# Side-chain changes in a minibinder against a TetR family regulator

The target is the TetR family transcriptional regulator C-terminal domain-containing protein from Mycetocola saprophilus.

Target sequence: MQRCPLPHCLQNLFTLTAEVQTDSLRDTGAITGCLFGNLALEMRGQDEVIRDRLQVIFEEQLDLIEAALTQAVQTGDLAPSLVPARDTARALVAQLEGLVLFAKVFNDPAQLDRLWITSLNILGTTGAAPVTPATPEVGTPAS

Starting binder sequence: DDDDDDDEEEEEEEEEEEMQELFEKIVKTEKLVLDVLIEKGLGDISELRKQFKQDIRIQRAMVKIARNA

Predicted complex (target, then binder):
């Protein structure tokens, strides 16, 4: 069987996250956000056990995404990037958590559905931009 | 003439078992945070359990990315 292409997997992740927040809004009248993201913003400095566990949880998420990125490069599904795979993974997880925060702040879980596609920009379609690292020259055609 | 290539289903079953085990290990780690919150009385238990169930769904999707990408 074929693998799930990385863009489809990312779309599924963001769409599922939107669905989760929509369910919370329907069930309780409020978007509750991500438990671990909320704890990271509100409580990490107040409890050492929670702080240590949050680090483990997010490190595990980064490990998972980094592995997927590395494999996609190895298989040729993703071009190599100047950005290390773990930094790309940090950007992806941070984007997801930030969109969950904004869904909560703006009471709008559909942002996750609308903006999942920007994760493709993070994947390195923009990180290893096709711009040649040559010096800009006067006389380069604008058109 | 009768070349059937359906033998790969057994490997898919083994990969699903490994993904489930990885998922369960990760969920166990995350449950420790939930237990601390409940023990310390930080939040409503029913609400915390709902959030945990929702976050588990997200974690499963991340495991799928790592195993399927």

None of these binders has been made or tested; all structures and binding effects are predictions.

## E8Y/L48K/Q51Y/Q54M

Predicted affinity after E8Y/L48K/Q51Y/Q54M is sharply reduced from the start. In the starting binder's second helix, Q51 rests against target T32 and L35, and Q54 hydrogen-bonds to the backbone of target V20, while L48 only grazes the target. E8, in the first helix, has no lasting contact. The candidate cannot be placed reliably, so no single change can be blamed, although methionine could not replace the glutamine's hydrogen bond.

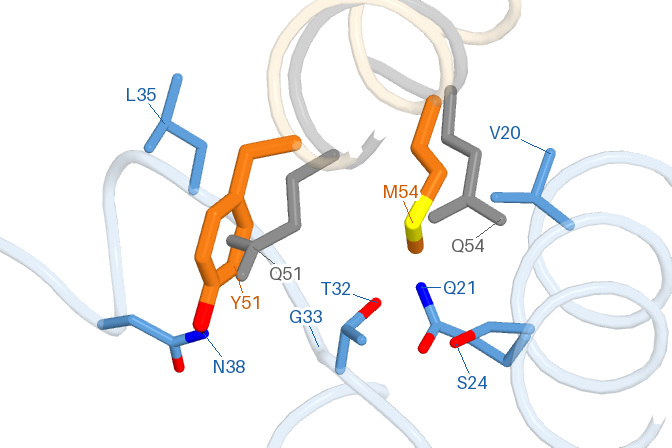
Q51Y and Q54M near target V20, T32 and L35, with old side chains gray, new ones orange and target residues blue. The close-ups each come from a single predicted structure, whose polar contacts are dashed; the description keeps to bonds found in a majority of the models.

## A61Q/I65E

The modelled interaction of the A61Q/I65E variant loses much strength against the starting design. Binder I65 originally lies against target C9, L13 and I65, and binder A61 brushes target L13 and L16. No dependable binding arrangement emerges, plausibly because polar and charged groups suit this hydrophobic surface poorly.

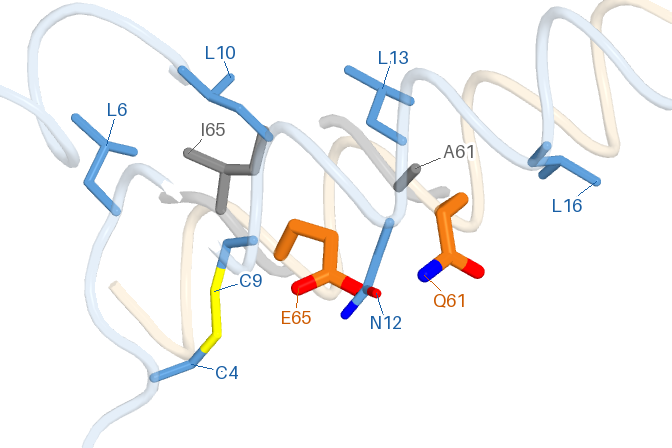
I65E and A61Q near target C9, L13 and L16.

## E47H

The sequence containing E47H is predicted to bind about as tightly as the starting design. Binder E47 only skims target T28 and T32, and histidine finds no stable partner, suggesting that this position contributes little.

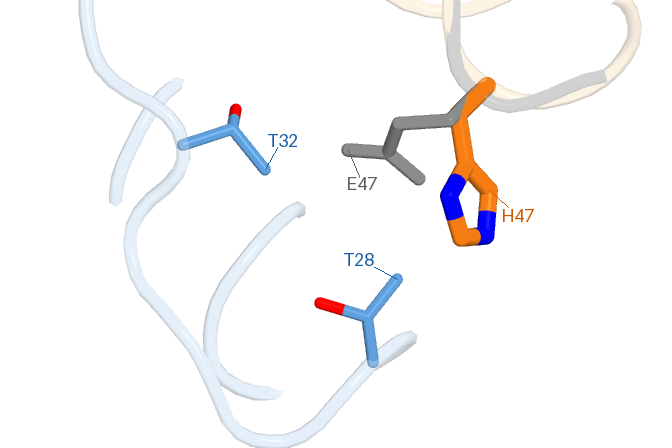
E47H beside target T28 and T32.

## E30I

E30I is expected to leave binding essentially as is. Both side chains lie against target F36 and I57 from the binder's first helix, so the added hydrophobicity reaches no new partner. Binder D55 gains a hydrogen bond to the backbone of target F36, while binder V33 loses contact with that residue. The starting design is kept.

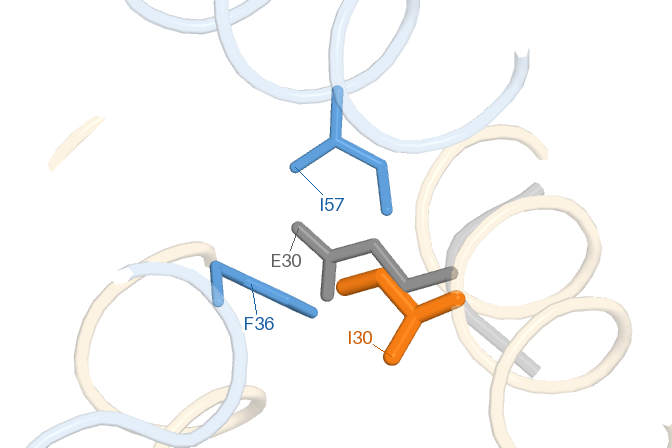
E30I beside target F36 and I57.

## T29K

T29K appears beneficial to predicted binding. Threonine in the binder's first helix scarcely reaches target V56 and E60, whereas the longer, positive lysine lies against E60 and forms a salt bridge with it. That pairing probably explains the gain, even though binder R57 loses its bridge to target E19. Binder Q54 also shifts its hydrogen bond from target V20 to T32. This candidate becomes the best design so far.

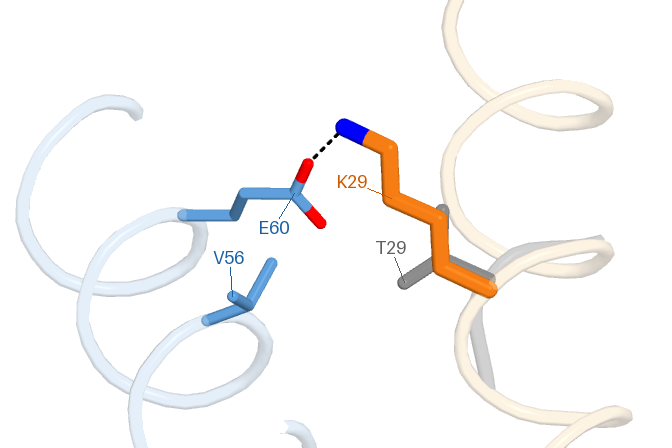
T29K beside target V56 and E60.

## D55P/A66S

Computed affinity after D55P/A66S falls far below that of the best design so far, and the binder has no well-defined placement. Binder D55 had nestled against target C34, L35 and F36, hydrogen-bonding to the L35 backbone, while binder A66 touched target L64. Proline cannot make that bond and may distort the second helix, though serine's effect cannot be separated out.

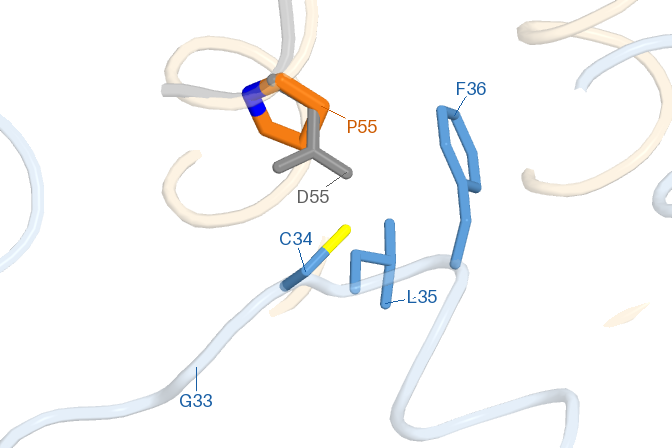
D55P near target C34, L35 and F36.

## E30V/A69V

The modelled interaction of the E30V/A69V variant roughly keeps the strength of the best design so far. Valine at the binder's C-terminus reaches target L6, C9, A68, Q71 and A72, where alanine had only grazed R3 and C4. Binder V30 retains target F36 but loses I57, and binder I26, V33 and L42 also give up contacts. Gains and losses may cancel, and neither change is retained.

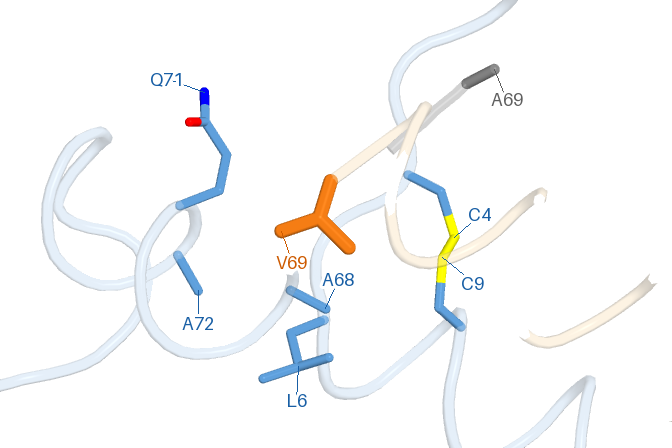
A69V near target L6, C9, A68 and Q71, with the old binder overlaid on the new pose.

## F52I

The sequence containing F52I is predicted to bind much more loosely. Binder F52 rests on target L35, and isoleucine touches both L35 and F36. However, binder Q51 loses its hydrogen bond to target N38, and binder D55 and I26 lose packing against target L35 and L64, respectively. The aromatic ring may help seat the second helix, though the contacts do not fully explain so large a drop.

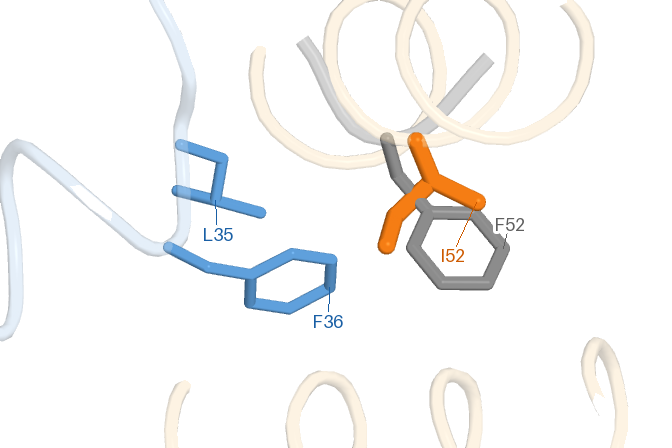
F52I beside target L35 and F36.

## A61W/M62Y/I65V/A69H

A61W/M62Y/I65V/A69H is expected to weaken binding. Binder W61 gains packing against target N12 and L13 and a hydrogen bond to the C9 backbone, and binder Y62 extends to target I65 and L96. The smaller V65 loses target L13, while H69 remains peripheral. Farther back, binder D55 loses its packing and hydrogen bond at target L35. The new rings may displace the helix enough to outweigh their own contacts.

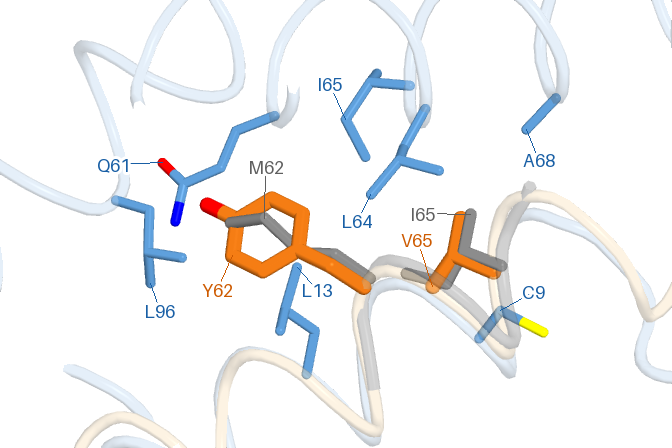
M62Y and I65V near target C9, L13, Q61 and L96.

## E16M/F52L/A61L/M62E

E16M/F52L/A61L/M62E appears highly detrimental to predicted binding, and no credible complex results. Binder E16 and A61 had little or no contact, but F52 lay against target L35, and M62 against target L13 and Q61. Losing the aromatic ring and placing a charge beside a leucine are both plausible causes.

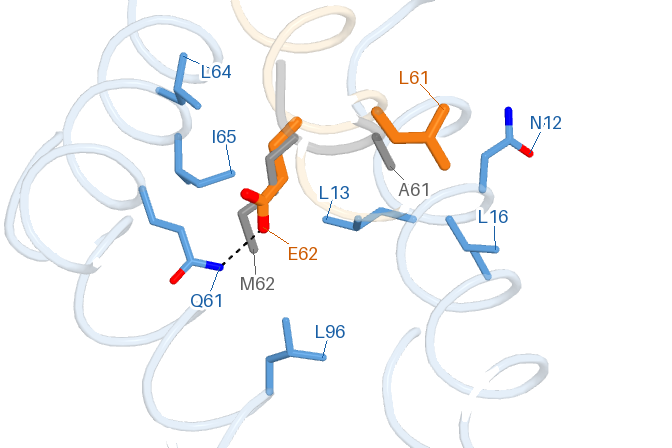
M62E and A61L near target L13, L16 and Q61.

## D55I/I58Y

Predicted affinity after D55I/I58Y is reduced. Binder I55 still touches target L35 and F36 but cannot make aspartate's hydrogen bond to the backbone. Binder Y58 only brushes target L16 and T17, where isoleucine had packed, and binder Q51 loses its bond to target N38. A lost polar anchor, a poorly fitting ring or both could be responsible.

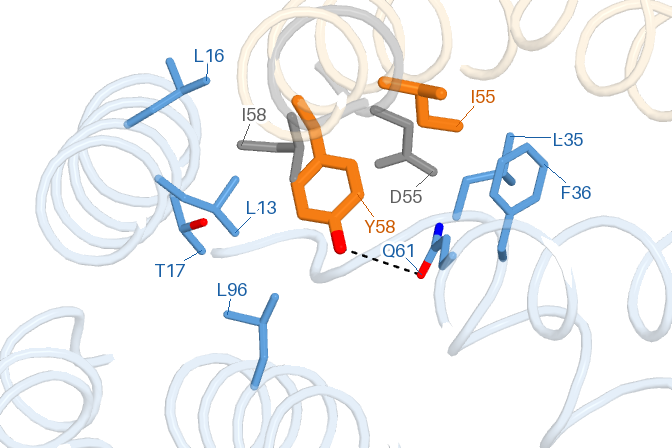
I58Y and D55I near target L16, T17, L35 and F36.

## L22Q/L32F/K40I/A69K

The modelled interaction of the L22Q/L32F/K40I/A69K variant is far weaker than that of the best design so far, with no reliable placement. Binder L22 and A69 were marginal, whereas L32 lay along target R53 and K40 formed a salt bridge with target D47. Isoleucine cannot preserve that bridge, but any of the changes may contribute.

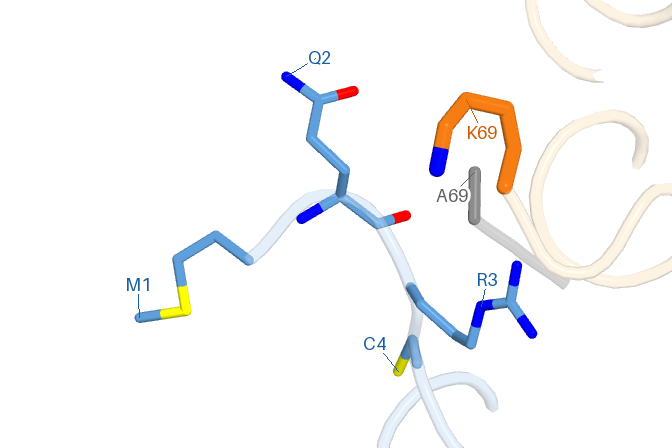
A69K near target R3 and C4.

## L37A/K50R/Q54N/A61M

The sequence containing L37A/K50R/Q54N/A61M is predicted to bind more tightly. Binder R50 settles against target T28 and T32, which lysine did not engage closely. Binder M61 covers target N12, L13 and L16, perhaps because a flexible hydrophobic chain fills space that alanine left open. Binder N54 stays against target V20 and hydrogen-bonds to S24 instead of T32, while A37 keeps leucine's contact with target L39. The credit cannot be divided, and all four changes enter the best design so far.

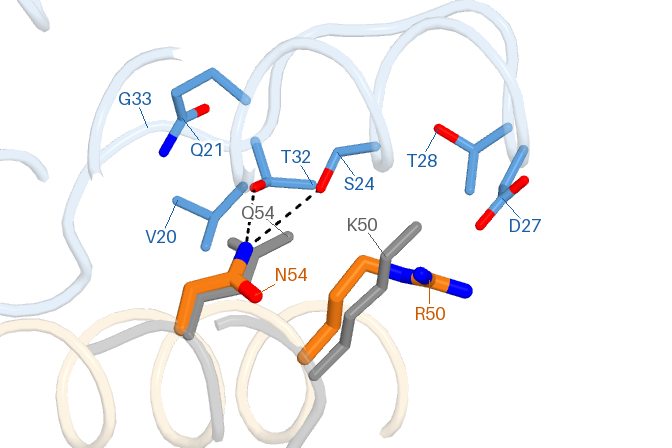
Q54N and K50R near target V20, S24, T28 and T32.

## K29V/K40Y/Q51S/N68L

K29V/K40Y/Q51S/N68L is expected to weaken binding. Binder V29 and Y40 find new packing, and Y40 hydrogen-bonds to target D47, but the salt bridges to target E60 and D47 disappear. The short S51 loses glutamine's hydrogen bonds to target T32 and N38. Binder L68 gains contact with target M1 and a backbone bond to C4. The added packing apparently cannot repay the polar losses.

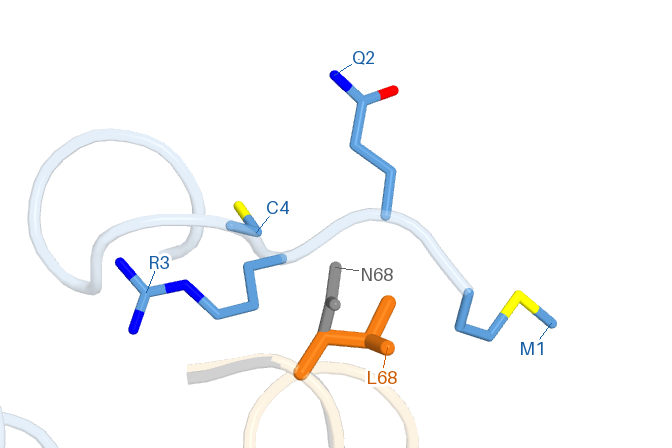
N68L, from the four-change candidate, near target M1 and C4.

## N54V/N68L

N54V/N68L appears inconsequential for predicted binding. Binder V54 keeps the contact with target V20 but loses the hydrogen bond to S24, while L68 again engages target M1 and C4. These effects may offset each other, or both may be small. The result suggests that N68L was not the main liability in the previous candidate. Neither change is kept.

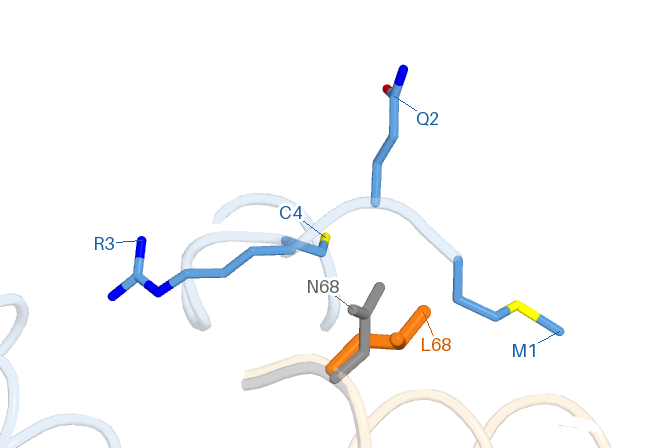
N68L, from the two-change candidate, near target M1 and C4.

## E30I/I58V

Computed affinity after E30I/I58V is improved. Binder I30 keeps target F36 and I57 as partners, and the smaller V58 keeps target T17 but releases L16. Binder R57 regains its salt bridge to target E19, and binder K29 and R50 add contacts with target V56 and S24. E30I alone was neutral in the starting design, so valine may let the helix settle better, but I58V is never examined alone. Both changes join the best design so far.

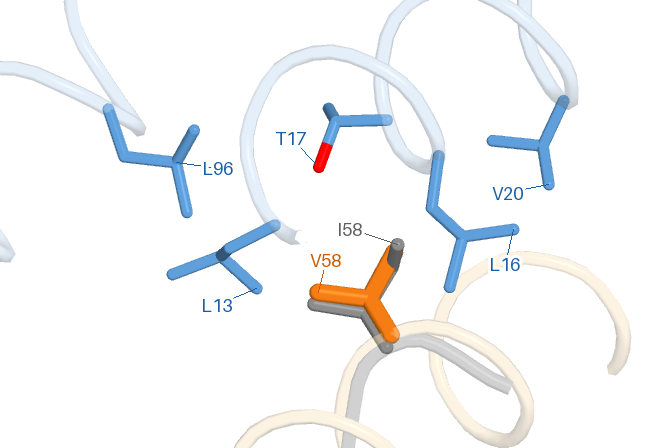
I58V near target L16, T17 and V20.

## F52Y

The modelled interaction of the F52Y variant keeps about the strength of the best design so far. Either ring now only grazes target L35, and the hydroxyl finds no target partner. This tolerance fits a role for an aromatic side chain here, and phenylalanine stays.

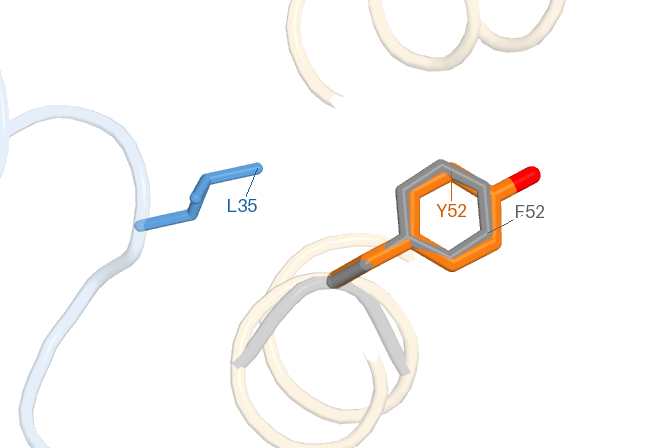
F52Y beside target L35.

## Final design and target preferences

The best design overall carries T29K/E30I/L37A/K50R/Q54N/I58V/A61M. It is predicted to bind far better than the start, with a confidently modelled interface.

Final binder sequence: DDDDDDDEEEEEEEEEEEMQELFEKIVKKIKLVLDVAIEKGLGDISELRRQFKNDIRVQRMMVKIARNA

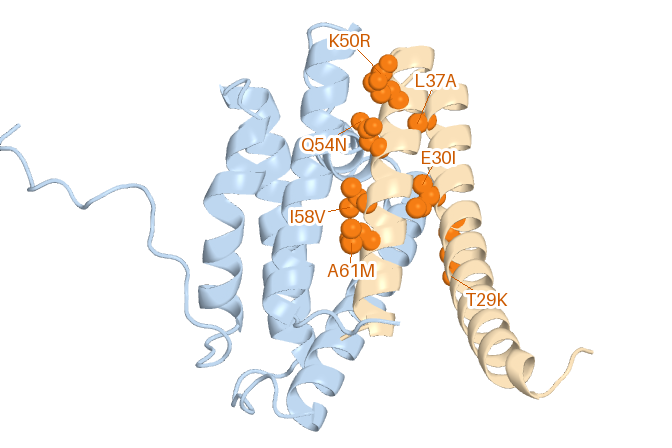
The final complex, with the target pale blue, the binder pale orange and side chains that differ from the start as orange spheres.

The predictions favor positive side chains facing the target's acidic residues: binder K29 with target E60, K40 with D47, R50 with D27, and R57 with E19. Only the lysine at 29 is shown to help on its own. They also favor keeping binder Q51 and D55, which hydrogen-bond to target N38 and the backbone of T32 and L35, with an aromatic residue at binder position 52.

Hydrophobic packing completes the interface. Binder M61, M62 and I65 gather around target L13, compact V58 meets target T17, and binder V33 and V36 lie against target I57 and I50. Binder positions 30, 47 and 54 tolerate some variety, and extra contacts from 68 and 69 bring no clear predicted gain.

The predictions argue against isoleucine at binder position 52. Less directly, since these changes come in groups, they disfavor acidic residues at 62 or 65, large rings at 58, 61 or 62, proline at 55, and trading the salt bridges or the hydrogen bonds of Q51 and D55 for more packing.